Engineer: The site on the bacterial toxin HicA mixes greasy leucines and phenylalanines with charged arginines and aspartates. How does an antibody Fv cover the first kind without stranding the second?
The target: MSIEDAIRSLRSNPKGIRFSELVTICDLFFGTPRQSGTSHRVYRMPWPGDPRVNIQNDRGMAKAYQVRQVIRALGMLEDRLNDAT
The starting binder: VH: DVQLQESGPSLVKPSQTLSLTCSVTGDPERIFALSWIRKFPGNRLEYMGYVAGLPIPYYNPSLKSRISITRDTSKNQYYLDLNSVTTEDTATYYCANLYLDYWGQGTLVTVSA VL: DIVLTQSPATLSVTPGNSVSLSCRASQSISNRLHWYQQKSHESPRLLIKYASTLESGIPSRFSGSGSGTDFTLSINSVETEDFGMYFCQQNYNKQVTFGGGTKLEIK

Co-folded model of the target and the binder:
């Protein structure tokens, strides 16, 4: 799964994303979370300002605003990788 | 502070696979992506590629058929595999972060019969 | 491929004098040119990023200029610790290449 594929998947229906799907994407692209559990995960981004992406389990679903935050972070990740090469 | 250290064999025979490890200590979370660079005799530097999260590798097209860069986040280790080496692959190998502002010490690998 | 040509190959200087090192790209790379120092038995050290931005912790006697194809690293009043190899590096358009280097040596 590419970053572009992940963004497209999440953008198609932010309100319909399962928490487990969002965890899979975040673990895949952001690596091991700073804090993890069955209901809450925090990922540190590798760029200045130490922004963090926080995702929470809402009765088996991801929160739509957090899905949108993940989409933005994936976009920034793609941009930084392109800037490095 | 982040510290990067290359390790692996210093001598590899032609046609074999060169395999190196980069270990990250100090503050490993500051390394999101890791690059491999090599320096040939005569001071020529070559960017080999990076890996940034699974499964996001980038490889220099000149090496694409022979190179694999992988990571194990549980061990804070990154790996370089270069297949089918020749004497022309003799170089000092470095790992560095994505932006090339943190570098390992380097390890000399000689490819010789 | 984008080729970076560094000149001169070797530059001899007495400490206290100032020098300029040249890096020329085979095509425009905008400001995506970075400078590294490598002393004997050490790893490369980033000095200047994006042609002219001094990296944190690098002495202010180092400066960079240029854009497009012609780039210069300047060292004002060279100190004995500055001797070694200097490399330029570009990362334009999904390609990363290094120049051939300039050796800065004492007199």
């Amino acid at each position: 799964m590419s970053i572009e594929d992940a963004i497209r998947s999440l953008r198609s229906n932010p309100k319909g994303i399962r928490f487990s799907e969002l965890v899979t994407i975040c673990d895949l692209f952001f690596g091991t979370p700073r804090q993890s559990g069955t209901s809450h995960r925090v990922y540190r981004m590798p760029w200045p300002g130490d922004p963090r992406v926080n995702i929470q389990n809402d009765r088996g679903m991801a929160k739509a605003y957090q899905v949108r935050q993940v989409i933005r972070a994936l976009g920034m990740l793609e941009d930084r990788l392109n800037d490095a090469t | 502070d982040v510290q990067l250290q290359e390790s692996g064999p210093s001598l590899v025979k032609p046609s074999q696979t060169l395999s190196l490890t980069c270990s990250v200590t100090g503050d490993p979370e500051r390394i999101f992506a890791l690059s491999w660079i090599r320096k040939f005799p005569g001071n020529r530097l070559e960017y080999m590629g990076y890996v940034a999260g699974l499964p996001i590798p980038y490889y220099n097209p000149s090496l694409k058929s022979r190179i694999s860069i992988t990571r194990d986040t549980s061990k804070n280790q990154y790996y370089l595999d270069l297949n089918s080496v020749t004497t022309e692959d003799t170089a000092t190998y470095y790992c560095a972060n994505l932006y090339l502002d943190y570098w390992g010490q380097g390890t000399l690998v000689t490819v010789s019969a | 491929d984008i080729v970076l040509t560094q000149s001169p190959a070797t530059l001899s200087v007495t400490p206290g004098n100032s020098v300029s090192l040249s890096c020329r790209a085979s095509q425009s790379i905008s400001n995506r040119l970075h400078w590294y120092q490598q002393k004997s038995h050490e790893s490369p050290r980033l000095l200047i990023k994006y042609a002219s931005t001094l990296e944190s912790g690098i002495p202010s006697r180092f400066s960079g200029s240029g854009s497009g194809t012609d780039f210069t690293l300047s060292i004002n009043s060279v100190e004995t610790e500055d001797f070694g190899m200097y490399f330029c590096q570009q990362n334009y358009n999904k390609q990363v290449t290094f120049g051939g280097g300039t050796k800065l040596e004492i007199k």

Analyst: Every structure and outcome here comes from a computer prediction, and none is measured. Numbering runs sequentially along each chain, without an antibody scheme. Each variant is compared with the incumbent, the best design so far. That is initially the starting binder, which the model cannot place confidently on HicA.

Engineer: Should I prioritize heavy A52I?

Analyst: No particular reason; predicted binding is about unchanged. With a larger hydrophobic side chain in CDR-H2, the placement remains uncertain.

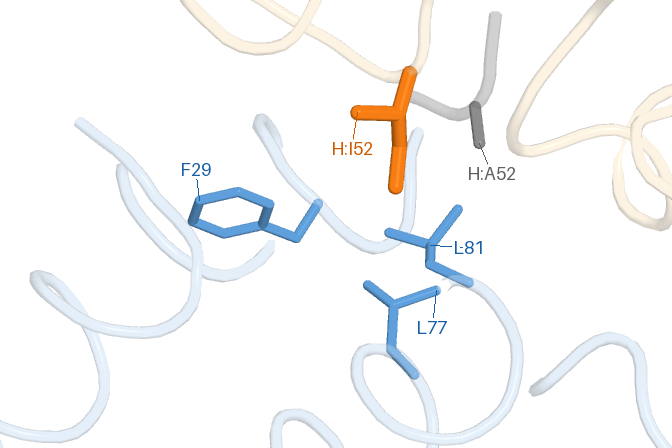
Heavy A52I with target Phe29, Leu77 and Leu81, showing the old side chain in gray, the new in orange and the target in blue. The close-ups each come from a single predicted structure, whose polar contacts are dashed; a bond that most other predictions lack is treated as absent in the text.

Engineer: Is light Q95F bad news?

Analyst: Yes, predicted binding falls. An aromatic ring replaces an amide in CDR-L3, but there are no reliable contacts to explain the loss.

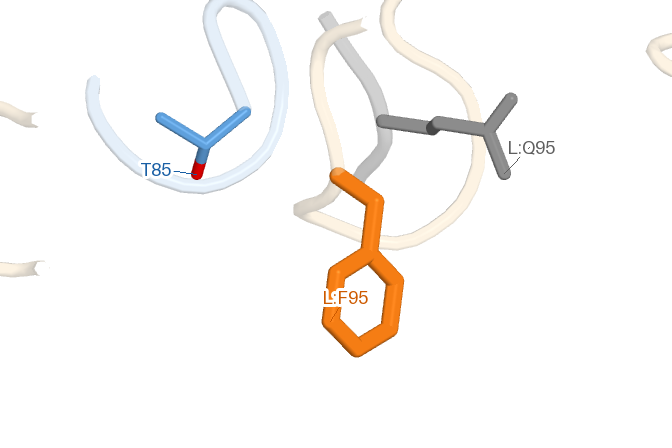
Light Q95F with target Thr85.

Engineer: My colleague thinks light N91I binds more poorly than the incumbent. True?

Analyst: The prediction agrees. This CDR-L3 side chain can no longer hydrogen-bond, though any partner is unknown.

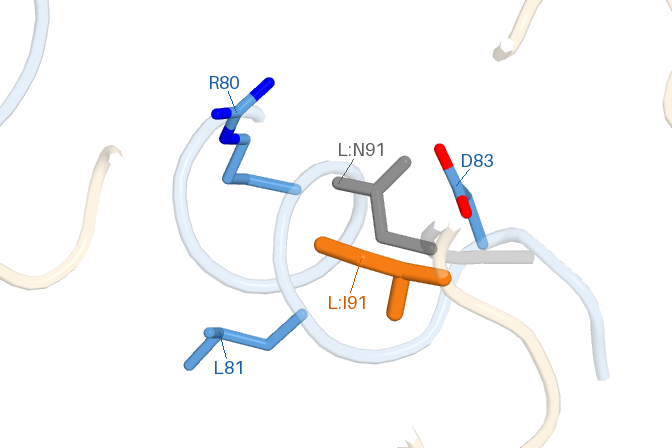
Light N91I with target Arg80, Leu81 and Asp83, the old binder overlaid on the new pose.

Engineer: Rate heavy F32L+I56P.

Analyst: Harmful, the model suggests. CDR-H1 loses a ring and CDR-H2 gains a rigid proline, and their effects cannot be separated.

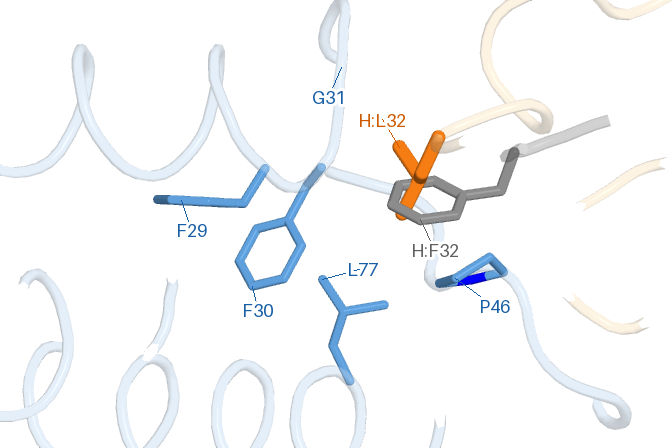
Heavy F32L with target Phe29, Phe30, Pro46 and Leu77.

Engineer: Is heavy F32L + light V96A worth making?

Analyst: No, expected binding drops. Both side chains shrink, and the placement stays unresolved. Both pairs contain heavy F32L, but neither isolates it.

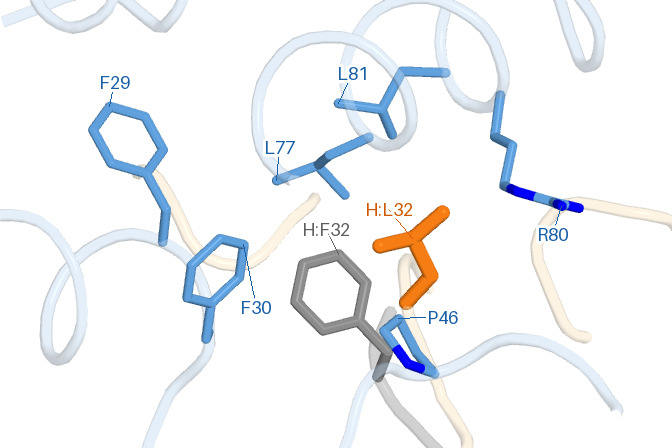
Heavy F32L with target Phe29, Pro46, Leu77 and Leu81.

Engineer: Does light Y92F spell trouble?

Analyst: It is neither good nor bad for predicted binding. This CDR-L3 hydroxyl seems dispensable.

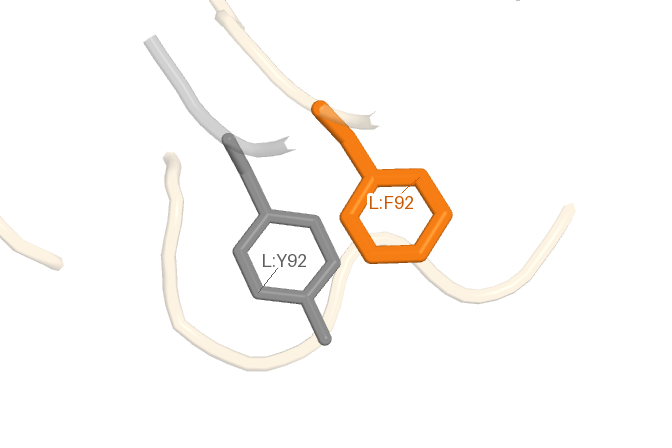
Light Y92F, with no target residue near enough to draw.

Engineer: Is heavy E29D a weaker binder?

Analyst: No, computed binding is comparable. The CDR-H1 side chain shortens but keeps its charge, and no dependable pose emerges.

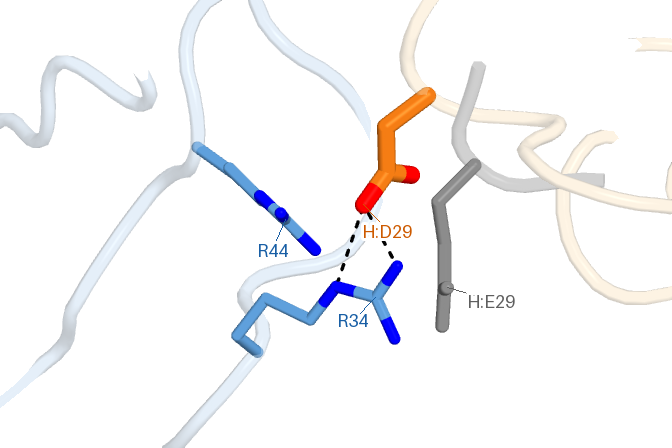
Heavy E29D with target Arg34 and Arg44.

Engineer: How do you rate light N91G?

Analyst: Likely harmful to predicted binding. Glycine removes the amide and loosens the backbone; the uncertain structure cannot say which matters.

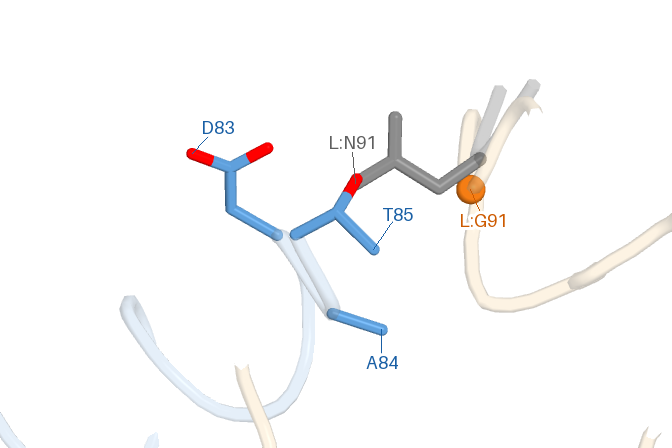
Light N91G with target Asp83, Ala84 and Thr85.

Engineer: Should light Y92M be a priority?

Analyst: Not especially; modelled binding holds level. Even the ring appears optional here.

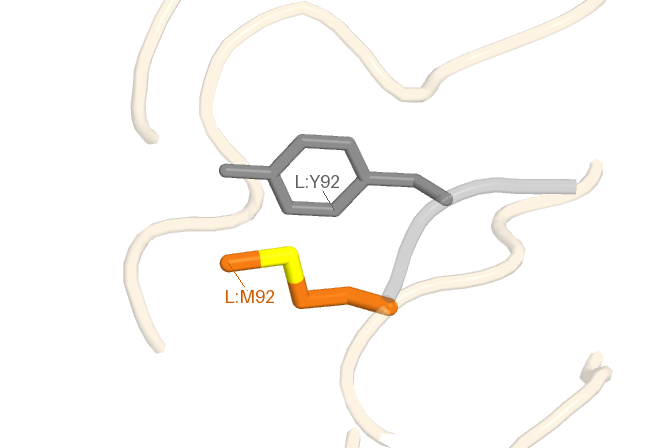
Light Y92M, with no target residue within drawing range.

Engineer: Is light N91L bad news?

Analyst: Yes, expected binding weakens. Leucine is close to asparagine in size, so alongside isoleucine and glycine it hints that the polar amide matters.

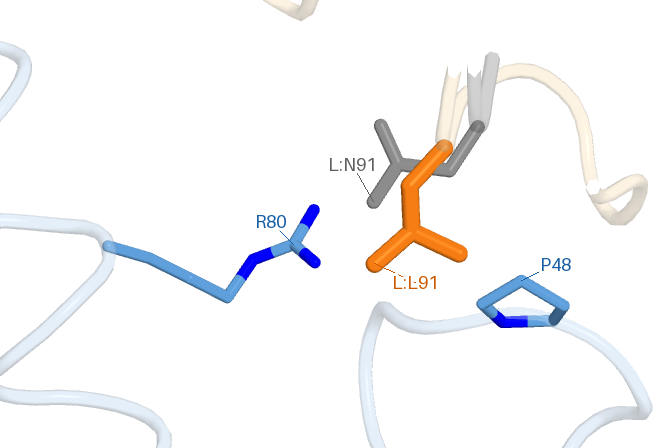
Light N91L with target Pro48 and Arg80, the old binder superimposed on the new pose.

Engineer: Does heavy P55V bind more poorly?

Analyst: No, it is predicted to bind more strongly, and it becomes the incumbent. A confident pose now appears, with heavy Val55 resting against target Leu28. Removing proline may free CDR-H2 to settle, while valine supplies a compact hydrophobic surface.

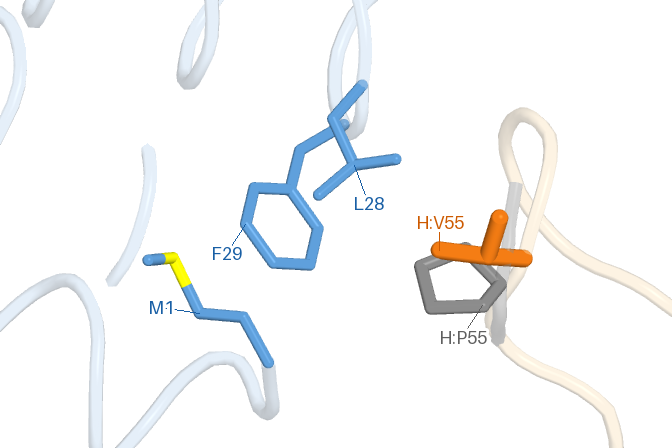
Heavy P55V with target Met1, Leu28 and Phe29.

Engineer: Rate heavy I56T+P57K.

Analyst: Beneficial in the model, so both are carried forward. Heavy Ile56 touches target Ile3, Phe29 and Leu81, whereas threonine keeps only Leu81, and heavy Val55 now reaches target Phe29. Neither proline nor lysine at heavy 57 holds a lasting contact. The loop may seat better, but neither substitution can take sole credit.

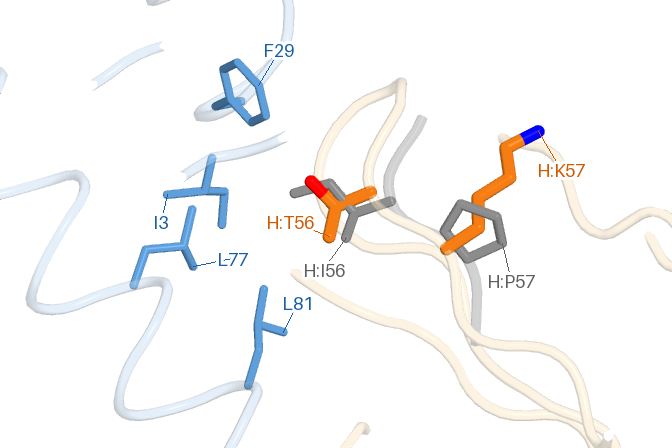
Heavy I56T+P57K with target Ile3, Phe29, Leu77 and Leu81.

Engineer: Should I prioritize heavy L54Q?

Analyst: No, predicted binding falls. Both residues lie against target Leu28 and form a backbone-to-backbone hydrogen bond with it, so the contacts don't explain this. A polar amide plausibly makes a poorer neighbor for that leucine.

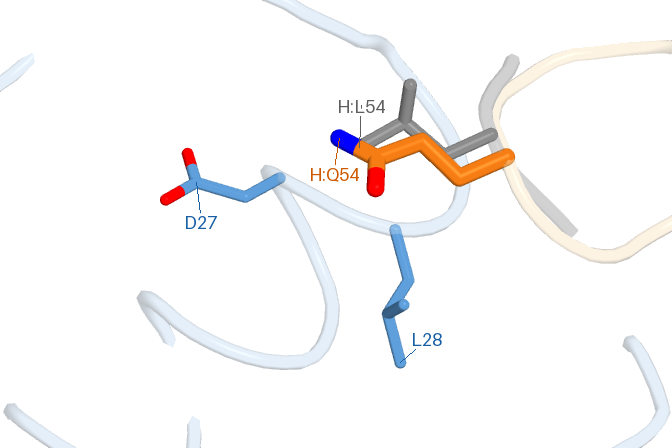
Heavy L54Q with target Asp27 and Leu28.

Engineer: Does heavy Y99D hurt?

Analyst: It neither hurts nor helps computed binding, so tyrosine stays. In CDR-H3, the tyrosine hydrogen-bonds to the backbone of target Arg80 and covers Asp83 and Ala84. Aspartate trades all that for a salt bridge to Arg80, apparently an even exchange.

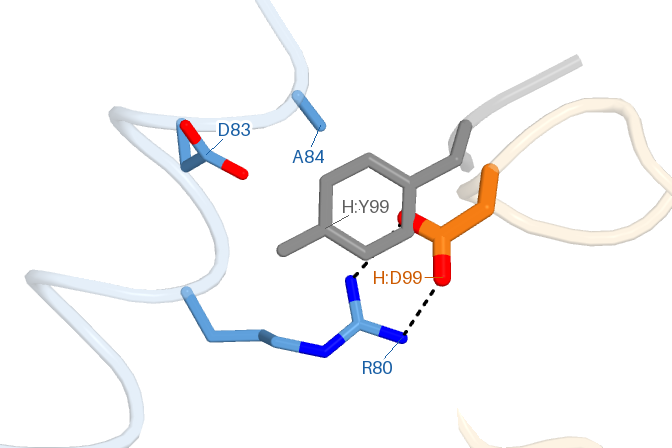
Heavy Y99D with target Arg80, Asp83 and Ala84.

Engineer: Is heavy E29D + light N91P weaker than the incumbent?

Analyst: Yes, by prediction. Heavy Asp29 keeps the salt bridge to target Arg44 and adds packing there. Light Asn91 hydrogen-bonds to the backbone of target Asp83 and Ala84, whereas proline, having no donor, merely leans on Ala84 and Thr85. Light Arg32 gains a bond to the backbone of target Asn82, but heavy Thr56 and Tyr58 lose their contacts. The earlier single substitutions make proline the likelier cause, though it isn't isolated.

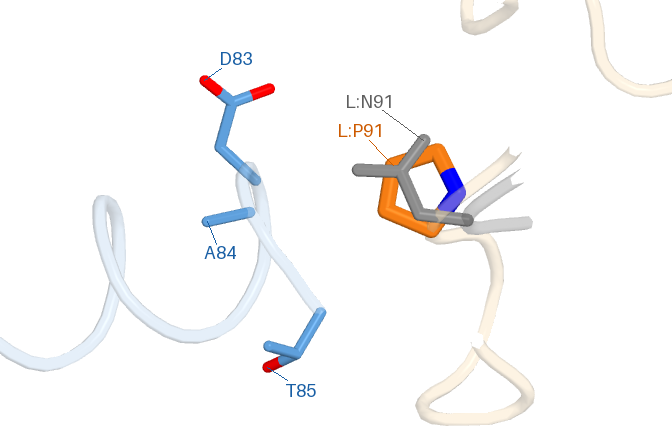
Light N91P with target Asp83, Ala84 and Thr85.

Engineer: Your rating for heavy F32I?

Analyst: Beneficial for predicted binding; it is the new incumbent. Phenylalanine touches target Pro46 and Leu77, isoleucine only Pro46. Heavy Leu98 gains packing against target Arg80, while heavy Tyr99 loses its hydrogen bond there. The fit may shift favorably, but smaller size is no established rule, since leucine appears only in unfavorable pairs on the starting binder.

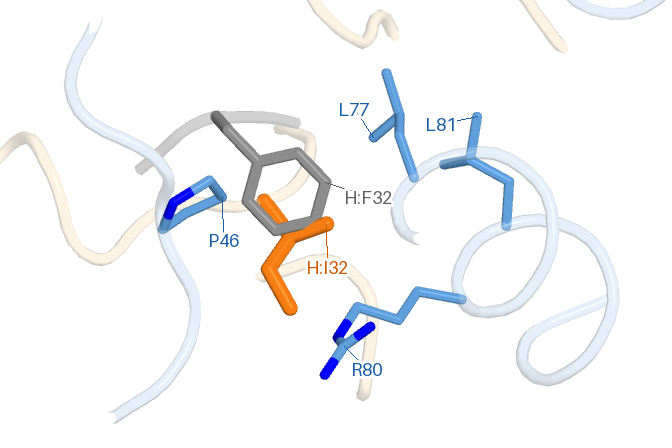
Heavy F32I with target Pro46, Leu77, Arg80 and Leu81.

Engineer: Is heavy Y58I one to make?

Analyst: No, modelled binding declines. The CDR-H2 tyrosine lies against target Thr85, which isoleucine only grazes. Heavy Thr56 also lets go of target Leu81, and heavy Leu98 and Tyr99 of Arg80, suggesting that the ring steadies the wider interface.

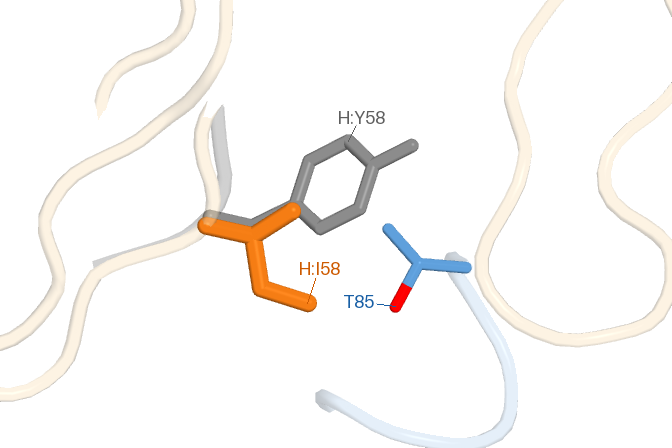
Heavy Y58I with target Thr85.

Engineer: Is heavy G53S bad news?

Analyst: Yes, predicted binding drops. Glycine skims target Leu28 through Gly31. Serine adds a hydrogen bond to the Leu28 backbone and presses on Phe29, yet the same Leu81 and Arg80 contacts disappear as with heavy Y58I. Even a small side chain may wedge the surfaces apart.

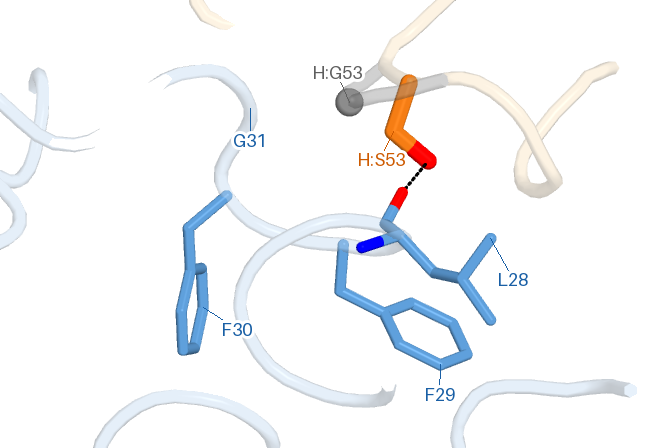
Heavy G53S with target Leu28, Phe29, Phe30 and Gly31.

Engineer: Which design is best overall?

Analyst: The one carrying heavy F32I+P55V+I56T+P57K. It has a confident interface and is predicted to bind far better than the start.
Its sequence: VH: DVQLQESGPSLVKPSQTLSLTCSVTGDPERIIALSWIRKFPGNRLEYMGYVAGLVTKYYNPSLKSRISITRDTSKNQYYLDLNSVTTEDTATYYCANLYLDYWGQGTLVTVSA VL: DIVLTQSPATLSVTPGNSVSLSCRASQSISNRLHWYQQKSHESPRLLIKYASTLESGIPSRFSGSGSGTDFTLSINSVETEDFGMYFCQQNYNKQVTFGGGTKLEIK

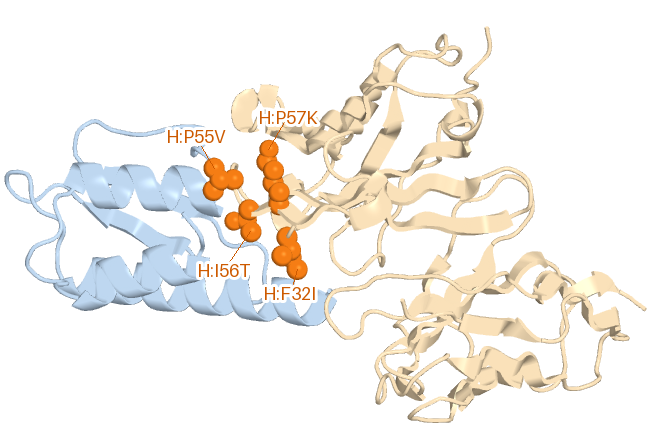
The whole final complex, with the target pale blue, the binder pale orange and side chains that differ from the start as orange spheres.

Engineer: What does this target want from a binder?

Analyst: The predictions favor a close, largely hydrophobic CDR-H2: glycine at heavy 53, with Leu54 and Val55 against target Leu28 and, for the valine, Phe29. Heavy Tyr50, Ala52, Thr56 and Leu98 gather around target Leu81. Heavy 32 favors isoleucine against target Pro46, and heavy 58 a ring against Thr85.

The target's C-terminal end takes polar partners. Light Asn91 bonds to the backbone of target Asp83 and Ala84, and light Arg32 and Tyr50, though never varied, engage Asp83. Light 92 and heavy 99 tolerate the changes tried.

The predictions argue against replacing light Asn91, putting phenylalanine at light 95, adding bulk at heavy 53, making heavy 54 polar, keeping proline at heavy 55, or removing the ring at heavy 58.